# Antibody Fv edits against a KOW domain-containing protein

Target sequence: MLEIAPASEFKLRPGMLVLGKVNHTQVPGKISRITRGEVVVDFSGTGYGFTKAMRRRNLQVVLTRKARII

Starting Fv: VH: EVQLQQSGPGLVKPSQTLSLTCAISGDSIRNVIAFWNWIRQSPSRGLEWLGRTFYNSKWNNDYAVSVKSRITINPDTSKNQFSLQLNSVTPEDTAVYYCARLAHDADKPGSGPTMDVWGQGTMVTVSS VL: QAVVTQPASVSGSPGQSITISCTGTSSDVRQIDYISWYQQHPGKAPKLIIYEVTKRPSGISYRFSGSKSGNTASLTISGLQAEDEANYYCSSYAKGLSFGGGTKVTVL

Backbone model:
Amino acid sequence: MLEIAPASEFKLRPGMLVLGKVNHTQVPGKISRITRGEVVVDFSGTGYGFTKAMRRRNLQVVLTRKARII
Amino acid sequence: EVQLQQSGPGLVKPSQTLSLTCAISGDSIRNVIAFWNWIRQSPSRGLEWLGRTFYNSKWNNDYAVSVKSRITINPDTSKNQFSLQLNSVTPEDTAVYYCARLAHDADKPGSGPTMDVWGQGTMVTVSS
Amino acid sequence: QAVVTQPASVSGSPGQSITISCTGTSSDVRQIDYISWYQQHPGKAPKLIIYEVTKRPSGISYRFSGSKSGNTASLTISGLQAEDEANYYCSSYAKGLSFGGGTKVTVL
């Protein structure tokens, strides 16, 4: 079973898998890019939109083997 | 590896409830990067997505507008299964019903989600 | 109603390349930003062959390729073989999950 942790505990990078709140629902997405103050998350393929700029506090990192190494 | 096994009756009378179950092996129904879908296929409508259930922090459902008033999809965590109930069926609901997983691959986090795992299909006929 | 449309049929001879289109029904090109393609032989469940417009799952032949331009995603089958005769569906995830009407590929 995959675990999650607050994004504040990680050095965020493009391609990381996260859960983000979209219209009151936590939805998986991937980090597209990191800008000043925000993280752009791509939710394409989930039906919850395409990309969304989000604050780190609204994201949880999915604890994959690669997330723990990176 | 991940497999979906469907069960349920193939014949349902009009006005009754169609009820199917999808058993999951090789993955958890609580997988936070997965969505658990029901889809049906008929000659007149082709492939038609009906809805899904998924878990992150709570259970969530999304239903297609066309069936939203009649559909319920329920997870069963103890059996690692999810069900489809479609109320008040008519002959228009005759179709092959599929369950399918839409999921990210934890080993390829830069890739988008895929619907690469499907159940075997269940032919459901609605007839008197 | 339909989010994407497909031609009803496409045919080709063995060894040729064919292309199947999947065209968005609205002017919002984002509806085809994430397109998957499925192959379905009679009596079987659909099989994923392309996801995220261009990507092949493990085990899918390099003869299958995907692309998009404007409001149209395309599946190309090169080196057409008899076993490619099947129905092909595209899907869009822009508003839930929706499928095109399907394209029957006939190998002449």

The target is a KOW domain-containing protein from a marine sediment metagenome. All structures, and all gains, losses and ties in binding, are computed rather than measured. Numbering is sequential along each chain. Binder residues are labelled VH or VL, and all others belong to the target.

The site spans strands bearing L17, L19, P28 and K30 and a loop running from S44 to F50. CDR-H1 and CDR-H3 cover the hydrophobic strand residues, while both chains meet the loop. Each design is built on and compared with the incumbent, the best so far, initially the starting Fv.

## Design 1: F to Y at VH position 35

According to the prediction, this variant binds worse than the incumbent. VH F35, in CDR-H1, packs against P28 and T46, whereas tyrosine keeps only P28. The added hydroxyl may suit this snug position poorly.

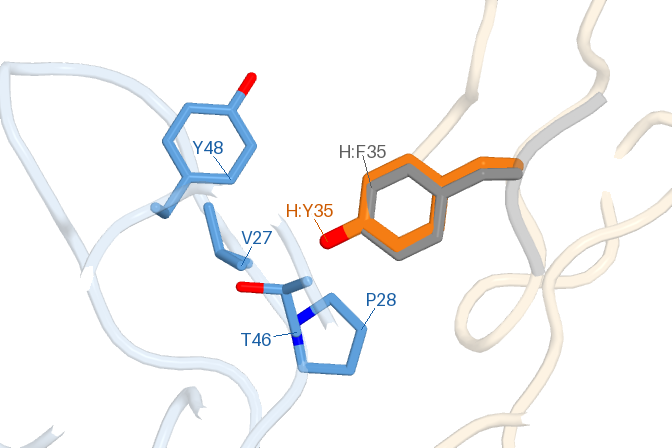
VH F35Y near target P28 and T46, with the old side chain gray, the new one orange and target residues blue. Each close-up shows one of several predicted models, with close polar atoms joined by dashes; only those that persist from model to model count as bonds in the text.

## Design 2: R to G at VL position 30

The glycine form is predicted to grip less tightly. VL R30, in CDR-L1, lies against F50, and glycine has no side chain to replace it. New hydrogen bonds from VL Q31 to S44 and VL Y34 to D42 apparently cannot compensate, and VH I33 also leaves P28.

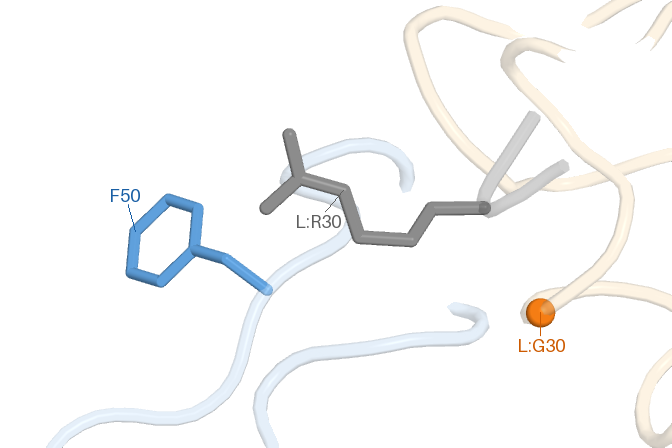
VL R30G beside target F50.

## Design 3: L to M at VH position 102

Predicted binding worsens sharply. Both side chains only graze G45 from CDR-H3, but elsewhere VH I33 loses P28 and VH F54 loses T25. Branched leucine may support the neighbouring loops better than flexible methionine, although the local contacts do not explain so large a drop.

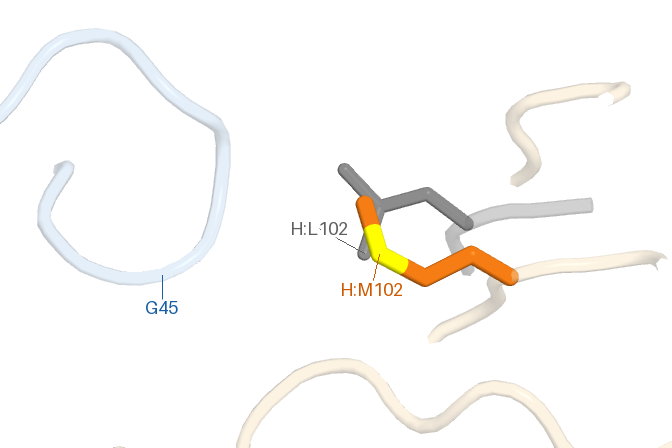
VH L102M near target G45.

## Design 4: G to D at VH position 112

The model has this variant binding worse than the incumbent. VH G112, in CDR-H3, just reaches K30. Aspartate forms a salt bridge with that lysine but sits near the like-charged D42, and the bridge from VL E52 to K30 disappears. The edit seems to swap one ion pair for another while adding repulsion.

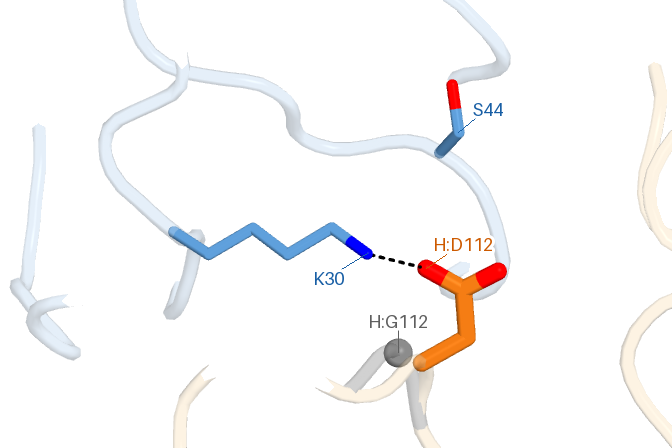
VH G112D with target K30 and S44.

## Design 5: R to W at VH position 52

The tryptophan form has a far weaker predicted grip. VH R52, in CDR-H2, donates a hydrogen bond to the T46 backbone. A rigid indole probably cannot reproduce arginine's reach, but the variant cannot be placed reliably, so its contacts are unknown.

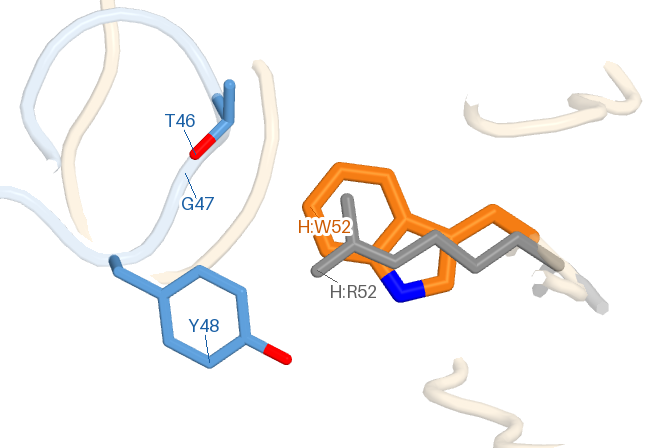
VH R52W beside target T46, G47 and Y48.

## Design 6: P to S at VH position 113

Here, computed binding falls steeply. VH P113, in CDR-H3, rests on G45, and the serine variant yields no dependable complex. Proline plausibly both stiffens its own loop and offers a compact nonpolar face to the target glycine.

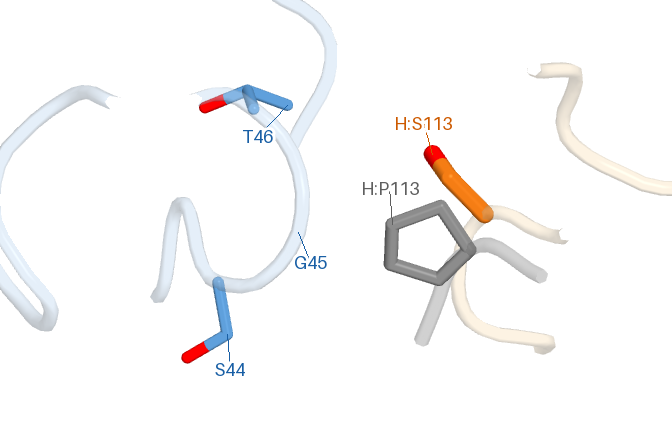
VH P113S near target S44, G45 and T46.

## Design 7: P to E at VH position 113

By the prediction, this variant binds far worse than the incumbent. Glutamate replaces the ring over G45 with a flexible, charged chain, and the binding arrangement is again uncertain. Similar results for small and long replacements suggest that the ring itself matters.

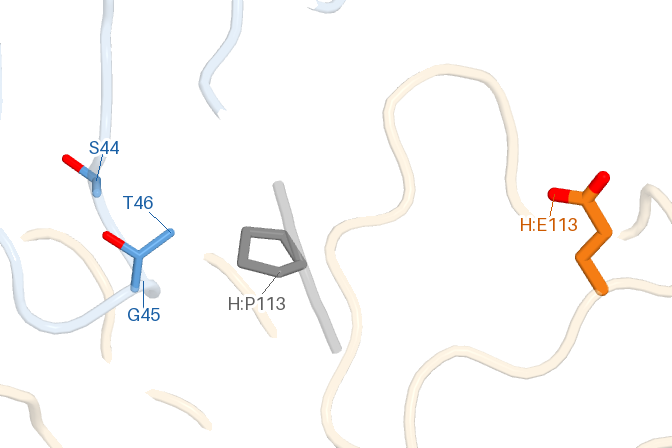
VH P113E laid onto the earlier design's pose, near target S44, G45 and T46.

## Design 8: P to E at VH position 109

The glutamate form is expected to grip more tightly and becomes the incumbent. VH P109, in CDR-H3, contacts only K66. Glutamate keeps that contact, packs along G15 and M16, and forms a salt bridge with R13. Its length and negative charge appear to suit this basic edge of the site.

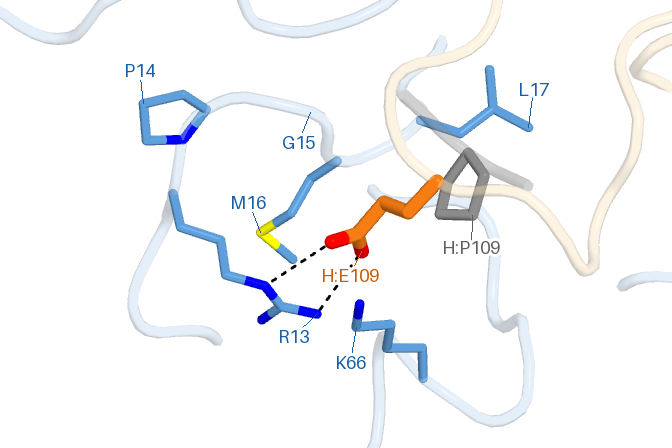
VH P109E with target R13, G15, M16 and K66.

## Design 9: R to L at VL position 30

Modelled binding worsens with this edit. Leucine, like glycine, fails to hold F50. VH L102 and VH P113 gain packing on T46, but VL E52 loses its salt bridge to K30. Hydrophobicity alone seems insufficient where arginine's long chain reaches the aromatic ring.

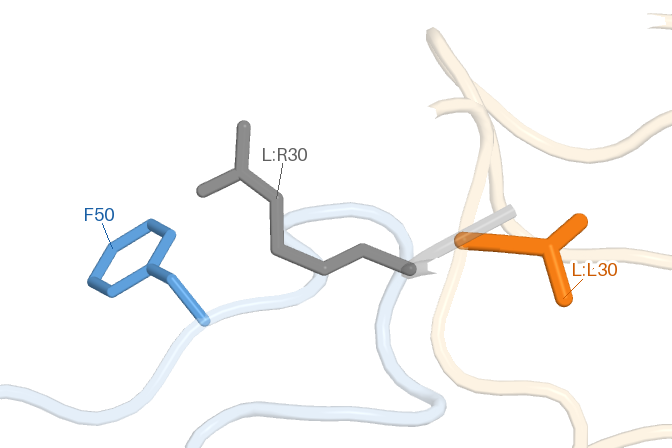
VL R30L beside target F50.

## Design 10: G to R at VL position 96

The prediction puts this variant below the incumbent. VL G96, in CDR-L3, skims G47, while arginine finds no lasting partner. The contacts say little about the decline, though the loop may depend on glycine's backbone freedom.

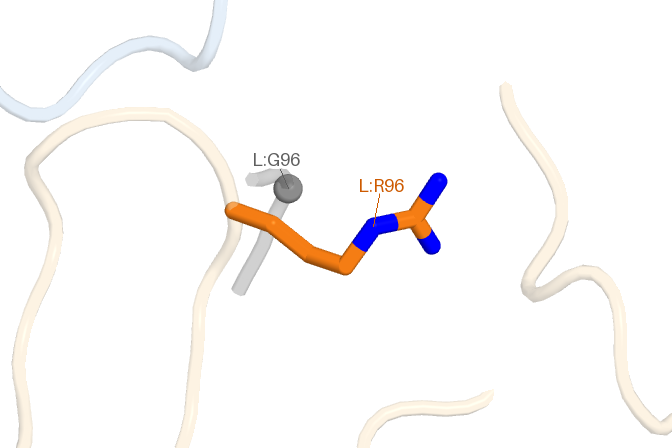
VL G96R, with no target residue close enough to be drawn.

## Design 11: F to D at VH position 35

The aspartate form is modelled as gripping far less tightly. The ring that packs on P28 and T46 is gone, and no trustworthy pose emerges. A short, charged side chain is probably a poor match for this largely nonpolar patch.

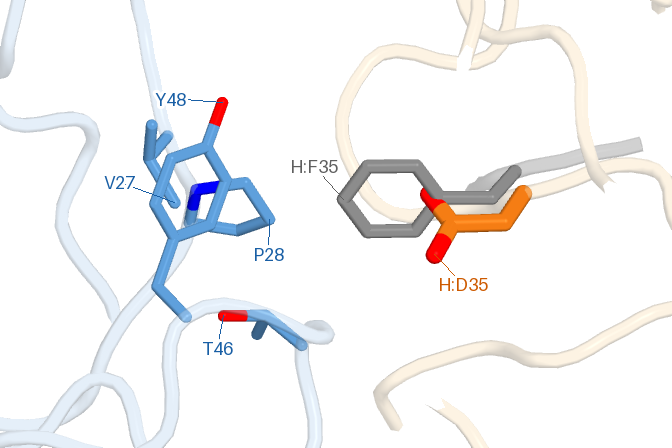
VH F35D near target V27, P28, T46 and Y48.

## Design 12: F to Y at VH position 35

With VH E109 now present, tyrosine again lowers predicted binding. This time it keeps both P28 and T46 and adds Y48, but VH F54 loses Y48 and VL R30 loses F50. Losing T46 therefore cannot explain both results. More likely, the hydroxyl is accommodated only by disturbing nearby packing.

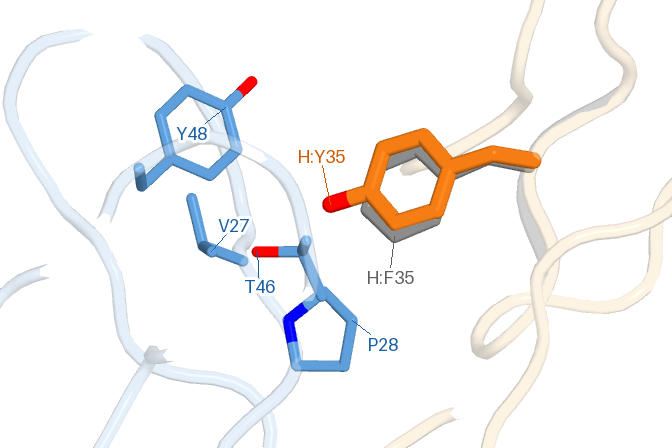
VH F35Y with target V27, P28, T46 and Y48.

## Design 13: G to P at VH position 112

According to the prediction, this variant binds about as well as the incumbent, which stays. Proline brushes S44 as well as K30. Gains elsewhere, including VH V32 on V62 and VH N60 on T25, seem to balance losses that include the VL E52 salt bridge. Aspartate loses that bridge too, so its poorer result may reflect its charge.

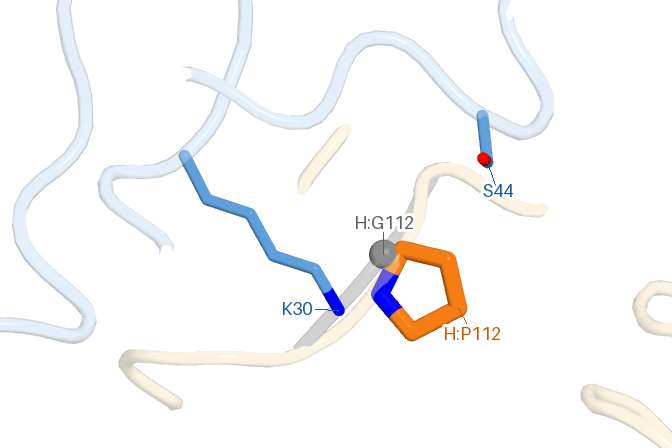
VH G112P with target K30 and S44.

## Design 14: V to T at VH position 32

The threonine form has a looser computed grip. VH V32, in CDR-H1, packs against L19, whereas threonine only grazes L2, I4, L19 and P28. The side chains are similar in shape, so the likely cost is a hydroxyl replacing a methyl in hydrophobic surroundings.

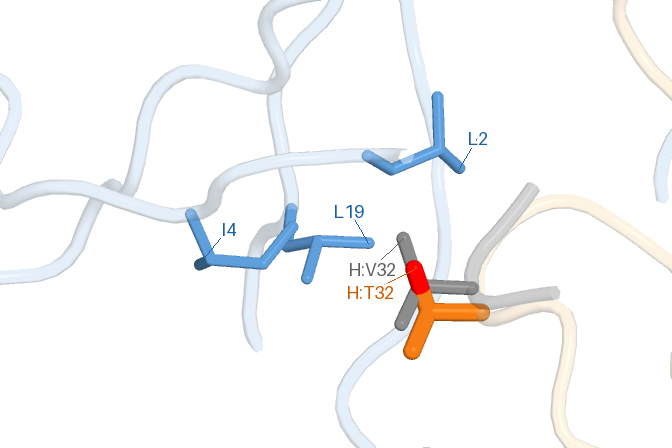
VH V32T among target L2, I4 and L19.

## Design 15: E to H at VL position 52

Predicted binding declines. VL E52, in CDR-L2, pairs with K30, but histidine makes no persistent contact. VH H104 gains packing on K30, while VH G110 loses its backbone hydrogen bonds to G15 and K30, and VH E109 leaves M16. The acid may help hold the lysine where CDR-H3 can engage it.

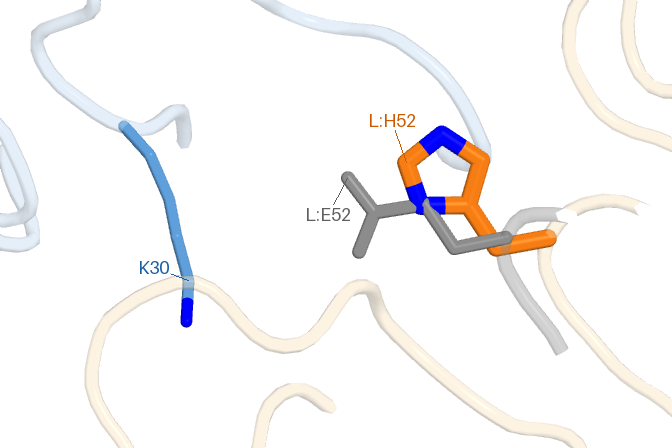
VL E52H beside target K30.

## Design 16: S to Y at VH position 111

In the model, this variant binds much worse than the incumbent. VH S111, in CDR-H3, makes only glancing contact with K30. The tyrosine backbone hydrogen bonds to that lysine, yet VH E109 loses M16 and VL R30 loses F50. The bulky ring may shift the loop, though these changes hardly account for the size of the drop.

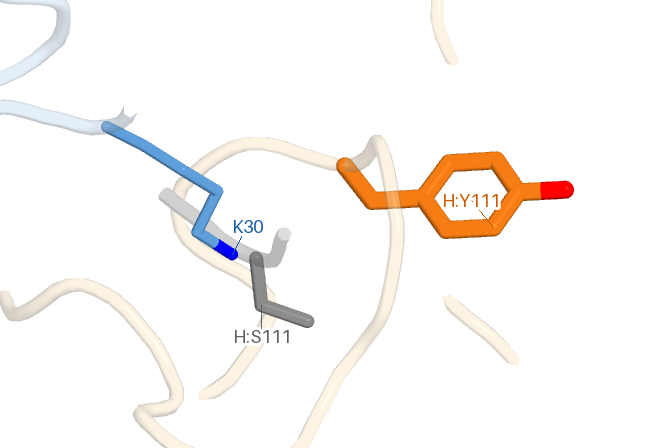
VH S111Y beside target K30.

## Design 17: H to Y at VH position 104

The tyrosine form is predicted to grip more tightly and becomes the incumbent. VH H104, in CDR-H3, packs on L17 and P28. Tyrosine keeps both, extends to G29 and T46, and hydrogen bonds to the P28 backbone. It seems to fill the space between strand and loop while finding a polar partner. Nearby, VH S57 replaces VH N56 in hydrogen bonding to Q26.

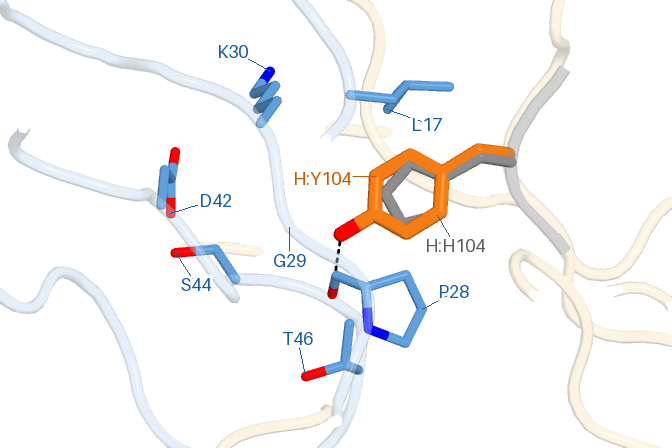
VH H104Y with target L17, P28, G29 and T46.

## The resulting Fv

Final sequence: VH: EVQLQQSGPGLVKPSQTLSLTCAISGDSIRNVIAFWNWIRQSPSRGLEWLGRTFYNSKWNNDYAVSVKSRITINPDTSKNQFSLQLNSVTPEDTAVYYCARLAYDADKEGSGPTMDVWGQGTMVTVSS VL: QAVVTQPASVSGSPGQSITISCTGTSSDVRQIDYISWYQQHPGKAPKLIIYEVTKRPSGISYRFSGSKSGNTASLTISGLQAEDEANYYCSSYAKGLSFGGGTKVTVL

The best design overall carries two VH edits, P to E at position 109 and H to Y at position 104. It is predicted to bind far better than the starting Fv, with a confidently modelled interface.

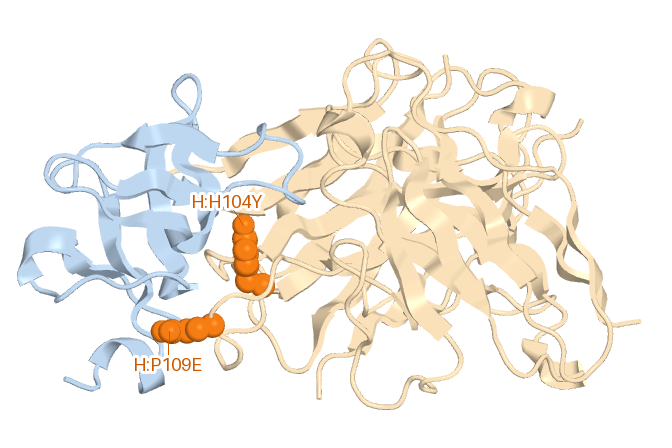
The whole final complex, with the target pale blue, the binder pale orange and side chains that differ from the start as orange spheres.

## What the target wants from a binder

The predictions favor nonpolar coverage of L17, L19 and P28, supplied by valine at VH 32, phenylalanine at VH 35 and the unedited VH I33, together with tyrosine at VH 104. Along the S44 to F50 loop, they favor proline at VH 113 over G45, arginine at VH 52 for the T46 backbone, and arginine at VL 30 against F50. Glutamates suit VH 109, facing R13, and VL 52, facing K30.

They disfavor added hydroxyls at VH 32 and 35, and acids at VH 35, 112 and 113. Leucine at VH 102, serine at VH 111 and glycine at VL 96 are best kept despite their slight contact with the target, while VH 112 tolerates proline. New contacts appear most useful when the surrounding packing and backbone hydrogen bonds largely survive.